# Side-chain swaps in a nanobody against a NIPSNAP family protein

The nanobody covered a helical stretch of its target, the loop that follows it and parts of the neighboring strands, a surface that mixed charged and nonpolar side chains. The target was a NIPSNAP family containing protein from Pseudomonadota.

Target sequence: MIYELRTYRAVPGRLPDVTARLRERILPIWARLGIRQSGFWTTLIGESDAHLIFMLAWDSLAEREVKWQAFLDDPEWHQVRIDTESNGPIIANITNELLVPTDFSALK

Starting nanobody: QLQLVESGGGLVQAGGSLRLSCTASGSIADAGWFRQGPGKEREFVAYISGNSGSTYYADSVKGRFTISRDNAKNTLYLQMNSLKSEDTAVYYCAADDVYDRELMVWGKGTRVTVSS

Co-folded model of the target and the binder:
Amino acid sequence: MIYELRTYRAVPGRLPDVTARLRERILPIWARLGIRQSGFWTTLIGESDAHLIFMLAWDSLAEREVKWQAFLDDPEWHQVRIDTESNGPIIANITNELLVPTDFSALK
Amino acid sequence: QLQLVESGGGLVQAGGSLRLSCTASGSIADAGWFRQGPGKEREFVAYISGNSGSTYYADSVKGRFTISRDNAKNTLYLQMNSLKSEDTAVYYCAADDVYDRELMVWGKGTRVTVSS
């Protein structure tokens, strides 16, 4: 199992829009495409209160290649982008890491 | 970082035609045209997907405007026909990089004025 940690840094004041888009529009698309998530977090205490942090689960890099590409090409995702970003972006920066669990990890 | 430069704007008579170009500094994936008229919020005009080439249009321009691209030139086009005074706006190109497909970058815009 491979995990992908993604951090969306919202444009100032736009974190509620990022979370609403994910909850209302993006999660249904991921469910349809079989993209598995392991959790979503915002920062309680830390360097920024404008982050949405989440983890995806992949059986392999090959699964990720197929399914993530299918999401990026999905007509519903294109419509969501048009609907939510026509007046400017809501996410300023994205980082990700592809992670392999240790043998003592609760998630493997 | 991807950079986008729009061109082709100008003054045109109502009923006329104009072709906008957006030249990118690198390969683009998904891309679109947006516009901001006087005293209005920026609005969607047209969008083209990077892989399928599927096109999307605002109802106000459907049948009159055509989005297209030339991947060899890293250039996006907007063909505007049967122009109306309400098409007067600054037109912006937006696109994402093939390497960062969730973050759209924007050009500085080109002005189109449609006179009656």
């Amino acid at each position: 199992m491979i995990y992908e940690l993604r951090t969306y840094r919202a444009v100032p004041g736009r974190l509620p829009d990022v979370t609403a888009r994910l909850r209302e529009r993006i999660l249904p698309i991921w469910a349809r495409l079989g993209i598995r998530q392991s959790g979503f977090w915002t920062t309680l205490i830390g360097e920024s209160d404008a982050h949405l942090i989440f983890m995806l689960a992949w059986d392999s890099l090959a699964e990720r290649e197929v399914k993530w590409q299918a999401f990026l090409d999905d007509p519903e995702w294109h419509q969501v982008r048009i609907d939510t970003e026509s007046n400017g972006p809501i996410i300023a920066n994205i980082t990700n890491e592809l992670l392999v669990p240790t043998d003592f990890s609760a998630l493997k | 970082q991807l950079q986008l430069v729009e061109s082709g704007g100008g003054l045109v008579q109502a009923g006329g035609s104009l072709r906008l170009s957006c030249t990118a500094s690198g390969s683009i994936a998904d891309a679109g045209w947006f516009r901001q008229g006087p005293g209005k919020e920026r609005e969607f005009v047209a969008y083209i997907s990077g892989n399928s080439g599927s096109t999307y249009y605002a109802d106000s321009v459907k049948g009159r405007f055509t989005i297209s691209r030339d991947n060899a030139k890293n250039t996006l086009y907007l063909q505007m026909n049967s122009l109306k005074s309400e098409d007067t706006a600054v037109y912006y190109c937006a696109a994402d990089d093939v390497y960062d497909r969730e973050l759209m970058v924007w050009g500085k815009g080109t002005r189109v004025t449609v006179s009656s």

Residues are numbered sequentially along each chain, without an antibody numbering scheme. All structures and binding outcomes were computational estimates, and none was measured. Each trial applied one or more swaps to the best design so far, initially the starting nanobody, and was compared with it.

## Trial 1: D30E, E102N and L103W

Binder D30, swapped to glutamate, had formed a salt bridge with target R81. E102, swapped to asparagine, had paired with target R6 and contacted Y8, R81 and I94, while L103, swapped to tryptophan, had rested on target I91, N93 and I94. Predicted binding was greatly reduced. No reliable complex emerged, and the effects of the individual swaps could not be separated.

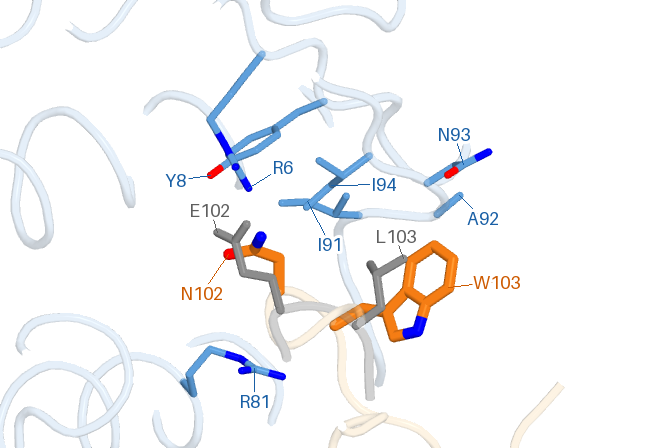
E102N and L103W with target R6, Y8, R81, I91 and I94, showing old side chains in gray, new ones in orange and target residues in blue. The close-ups each come from a single predicted structure, whose polar contacts are dashed; a bond that most other predictions lack is treated as absent in the text.

## Trial 2: Y47N

Asparagine replaced binder Y47, which had hydrogen-bonded to target H78 and lain against H78, R81 and I82. The variant scored far below the starting design. Its placement was uncertain, but the short amide probably could not cover the helix as the aromatic ring had.

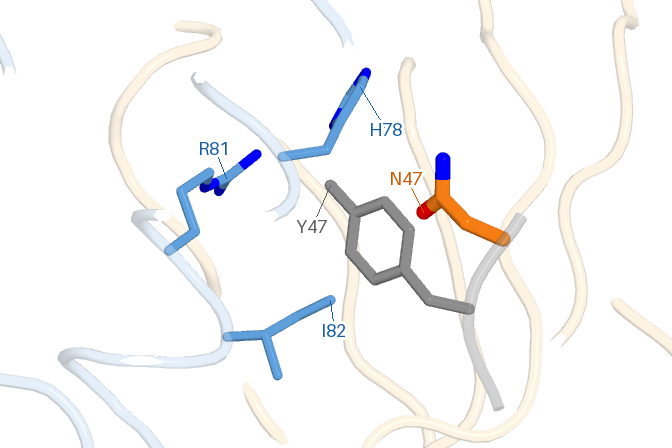
Y47N beside target H78, R81 and I82.

## Trial 3: L103I

Binder L103, in contact with target I91, N93 and I94, became isoleucine. Predicted binding was essentially unchanged, and the swap was not kept. I103 touched N93 and I94 but no longer I91, suggesting that this patch accepted a differently branched hydrophobic residue of the same size.

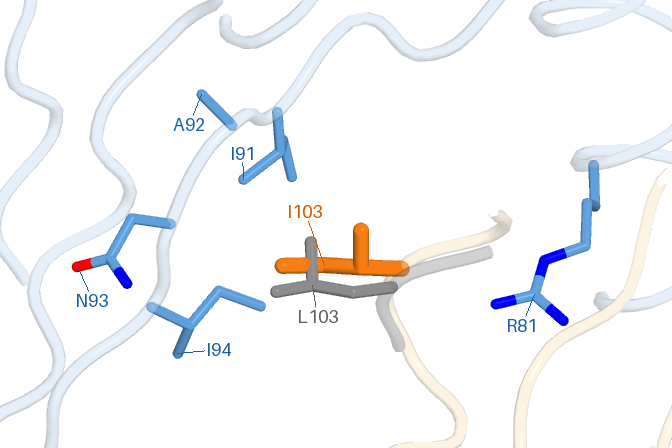
L103I with target R81, I91, A92, N93 and I94.

## Trial 4: D30Y

Tyrosine took the place of binder D30, a salt-bridge partner of target R81. The swap was computed to be strongly unfavorable. The nanobody could not be placed with confidence, plausibly because a bulky neutral ring could not replace the charge pairing.

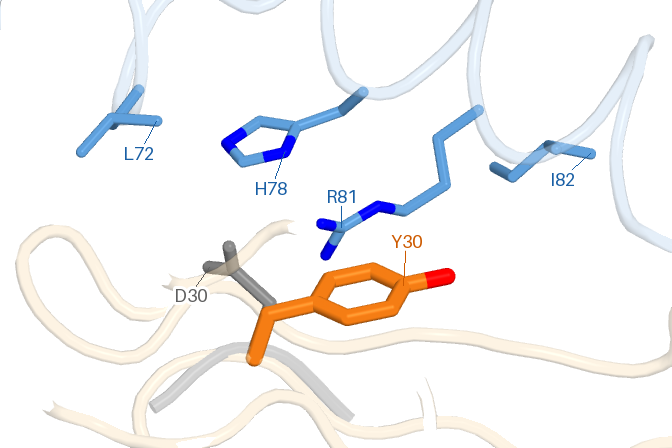
D30Y laid onto the earlier design's pose, with target L72, H78, R81 and I82.

## Trial 5: D30Q

The same binder aspartate, paired with target R81, was swapped to glutamine. This variant came out far behind in the prediction. It yielded no dependable binding geometry. Since glutamine and tyrosine differ widely in shape, their shared lack of negative charge was a likely cause.

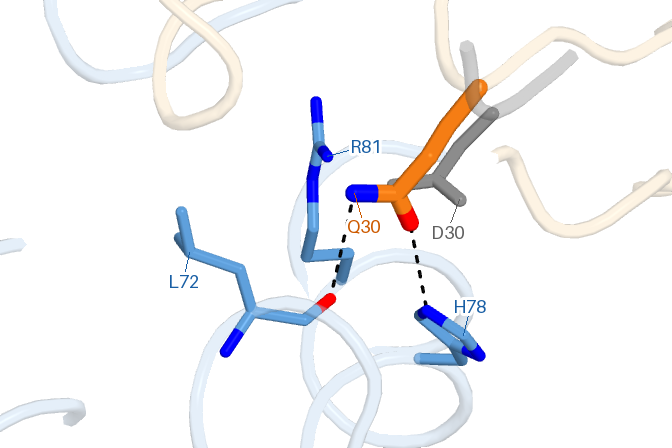
D30Q near target L72, H78 and R81.

## Trial 6: L103G

A swap to glycine removed the side chain of binder L103, which had sat against target I91, N93 and I94. The modelled interface deteriorated sharply. No trustworthy contacts could be read, although the contrast with isoleucine implied that this patch needed nonpolar bulk. Added loop flexibility may also have contributed.

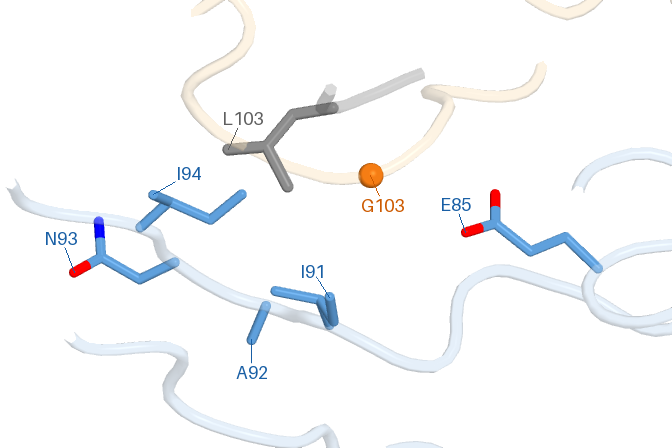
L103G with target E85, I91, A92, N93 and I94.

## Trial 7: Y47E

Binder Y47, whose ring had covered target H78, R81 and I82, was changed to glutamate. Predicted binding was much reduced, leaving the complex poorly defined. As with asparagine, loss of the ring was the probable cause, and a negative charge that might have paired with R81 did not compensate.

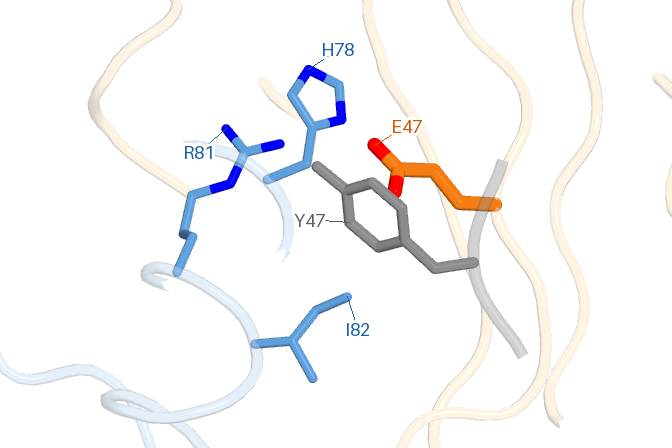
Y47E beside target H78, R81 and I82.

## Trial 8: N51S, L103I and M104L

Serine replaced binder N51, which had touched and hydrogen-bonded to target D73. Isoleucine replaced L103 on target I91, N93 and I94, and leucine replaced M104 on target R81. The combination scored above the starting design and became the best design so far.

S51 kept the interactions with target D73, I103 met target I91 and I94, and L104 reached target E85 as well as R81. Elsewhere, binder Y47 gained a hydrogen bond to R81, while binder E102 lost its packing against target Y8. A better fit around R81 may have helped, but no single swap could be credited, and L103I alone had been neutral.

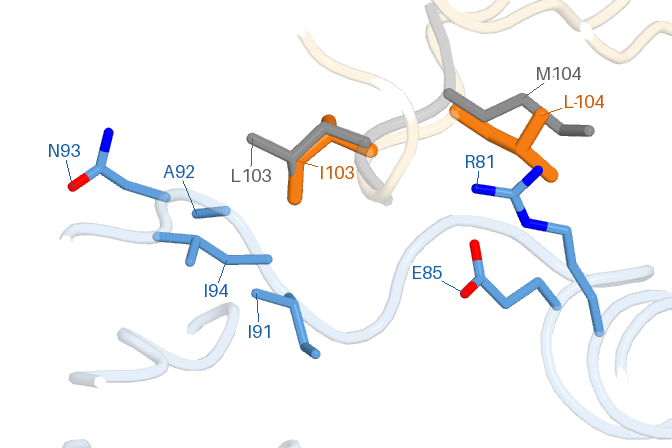
L103I and M104L with target R81, E85, I91, N93 and I94.

## Trial 9: Y56K

Lysine was substituted for binder Y56, which had leaned on target H78 and I82. The variant fell far behind the trial 8 design in the prediction. Its orientation on the target was unresolved. A flexible, charged chain was presumably a poor substitute for a flat ring against these residues.

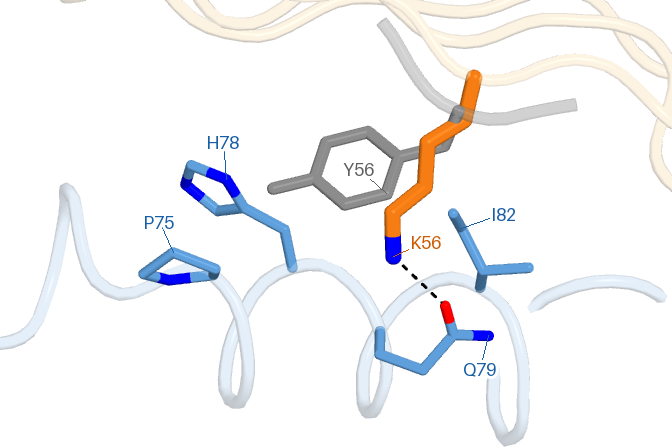
Y56K with target P75, H78, Q79 and I82.

## Trial 10: Y56W

Binder Y56, lying against target H78 and I82, was next swapped to tryptophan. The modelled interface improved, and the swap was carried forward. W56 retained those contacts and extended to target P75, while binder D30 gained contact with H78. The larger ring system probably covered more of the helix surface.

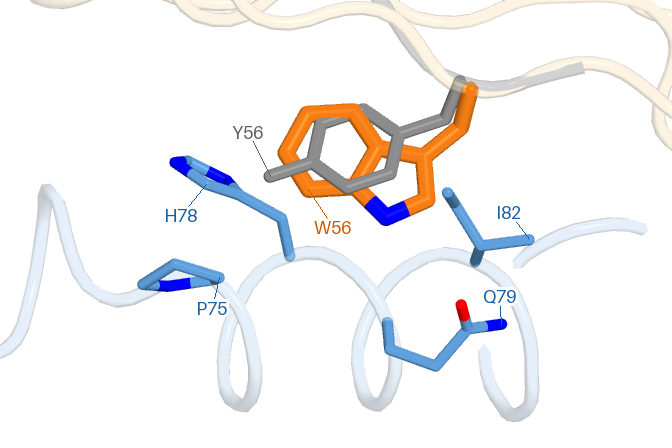
Y56W with target P75, H78, Q79 and I82.

## Trial 11: W56N, D96Q and L104H

Binder W56, on target P75, H78 and I82, became asparagine. D96, salt-bridged to target R81, became glutamine, and L104, resting on the same arginine, became histidine. Together the swaps were computed to be highly unfavorable, with no reliable bound arrangement. The loss of a ring, a charge or an aliphatic contact could each have contributed.

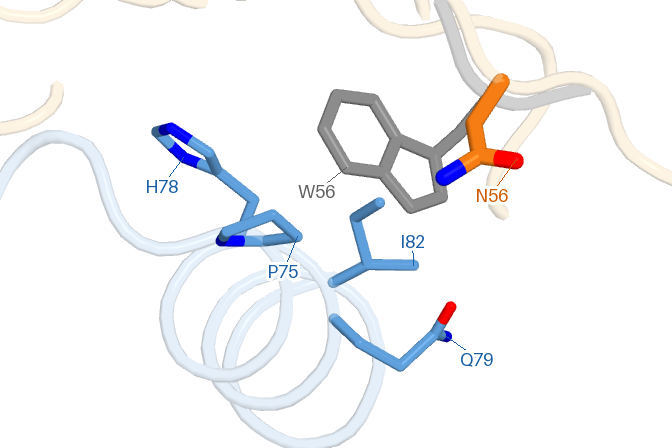
W56N laid onto the earlier design's pose, with target P75, H78, Q79 and I82.

## Trial 12: L104D

Aspartate replaced binder L104, which had lain alongside target R81. Predicted binding was severely reduced. The structure was too uncertain to interpret, but the position seemed to need nonpolar contact with the arginine more than an opposite charge. Nearby target E85 may also have repelled the aspartate.

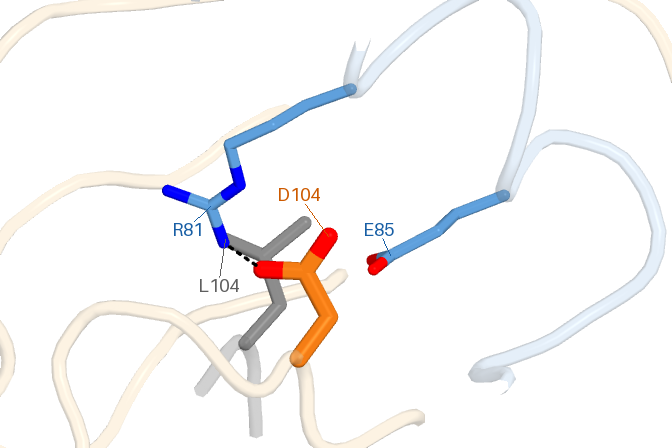
L104D near target R81 and E85.

## Trial 13: D96H

Binder D96, which shared target R81 with D30 as a salt-bridge partner, was swapped to histidine. The result scored far below the best design so far and could not be positioned reliably. Histidine is larger and mostly neutral, so the likely cost was the charge pairing with R81.

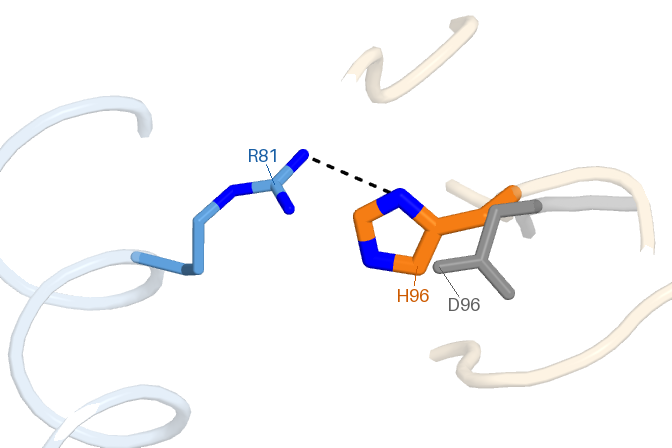
D96H beside target R81.

## Trial 14: S51G

Glycine replaced binder S51, which had hydrogen-bonded to target D73. The variant came out ahead in the prediction and became the best design so far. G51 made only marginal contact with D73, so the contacts did not explain the gain. Glycine may have allowed a more relaxed loop conformation.

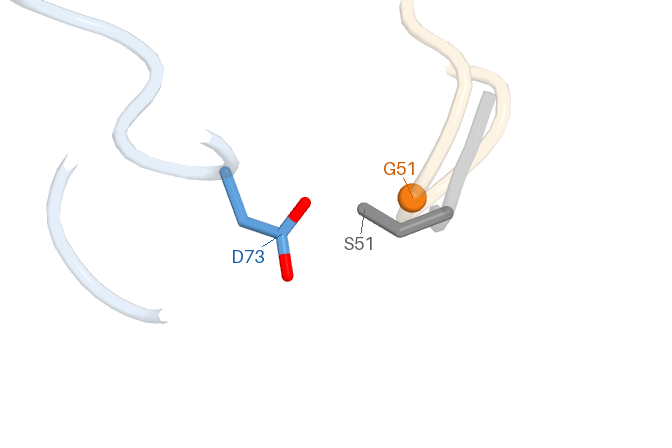
S51G beside target D73.

## Trial 15: R101M

Binder R101 was swapped to methionine. It had formed a salt bridge with target D73, touched L72 and hydrogen-bonded to that residue's backbone, while its own backbone bonded to target R81. The modelled interface deteriorated greatly, and no credible placement remained. Methionine offers a long nonpolar chain, so the missing charge and side-chain hydrogen bonding were the probable deficits.

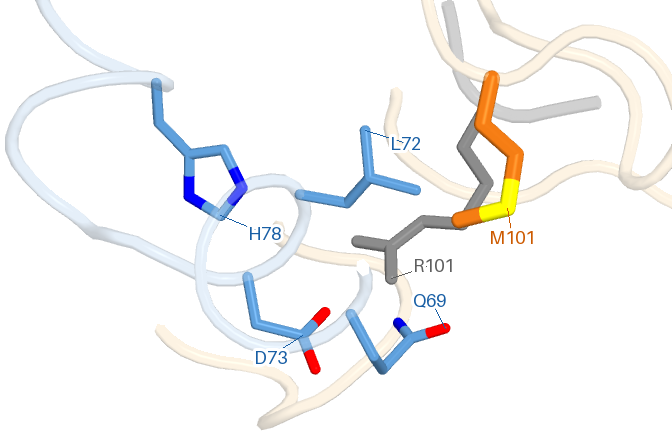
R101M with target Q69, L72, D73 and H78.

## Trial 16: L104R

Binder L104, in contact with target R81, was changed to arginine. This swap was computed to be very unfavorable. The binding mode was uncertain, though repulsion from R81 was plausible. Because aspartate had also fared badly, the simpler inference was that this position preferred a hydrophobic residue to either charge.

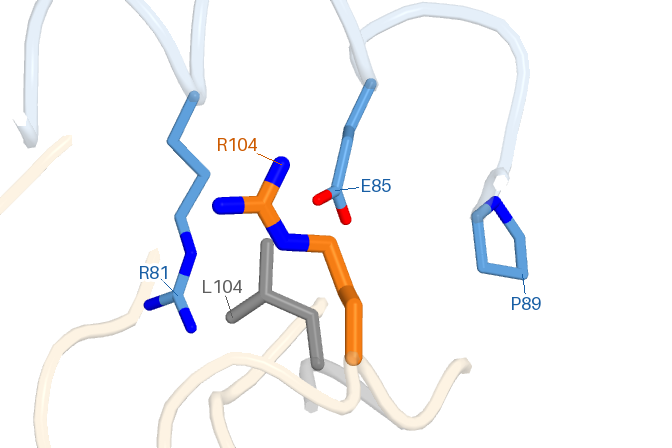
L104R laid onto the earlier design's pose, with target R81, E85 and P89.

## Trial 17: S49N, T55I and W56Y

Asparagine replaced binder S49, which had touched target H78, and isoleucine replaced T55, which had no consistent target contact. Tyrosine replaced W56, which had covered target P75, H78 and I82 and by this stage also hydrogen-bonded to Q79. The variant scored far below the best design so far and was not kept.

N49 and Y56 both hydrogen-bonded to target H78, but position 56 lost P75 and Q79, and I55 still made no steady contact. Reduced coverage of the helix or crowding around H78 may have outweighed the new bonds, although the loss could not be assigned to one swap.

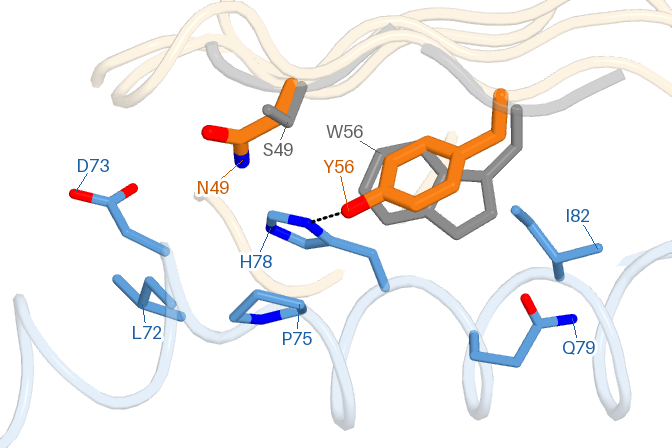
W56Y and S49N with target P75, H78, Q79 and I82.

## The design carrying N51G, Y56W, L103I and M104L

The best design overall came from trial 14. Its predicted binding was greatly improved over the start, and its interface was modelled with confidence.

Final nanobody: QLQLVESGGGLVQAGGSLRLSCTASGSIADAGWFRQGPGKEREFVAYISGGSGSTWYADSVKGRFTISRDNAKNTLYLQMNSLKSEDTAVYYCAADDVYDREILVWGKGTRVTVSS

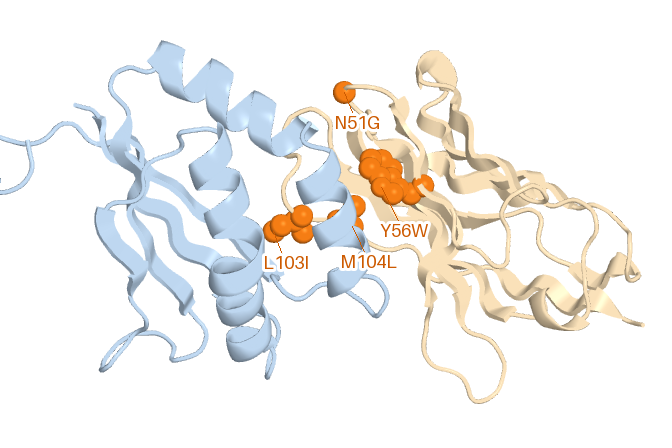
The whole final complex, with the target in pale blue, the binder in pale orange and side chains that differ from the start as orange spheres.

## What the predictions favored

The predictions favored a binder that surrounded target R81, with aspartates at 30 and 96 for salt bridges, tyrosine at 47 for packing and hydrogen bonding, and a hydrophobic residue such as leucine at 104. Target H78 and I82 were best covered by aromatic rings at binder positions 47 and 56, with tryptophan at 56 also reaching target P75 and Q79.

On either side, binder R101 suited target L72 and D73, and leucine or isoleucine at binder position 103 suited the patch around target I94. Glycine was preferred to serine at binder position 51. Binder E102 paired with target R6, and binder F34, R42, F44 and W106 lined the target from I82 to P89, but none of these was tested alone.

The swaps to avoid, according to the predictions, were those that neutralized binder D30, D96 or R101, traded the rings at 47 or 56 for nonaromatic polar side chains, removed the side chain at 103, or put either charge at 104.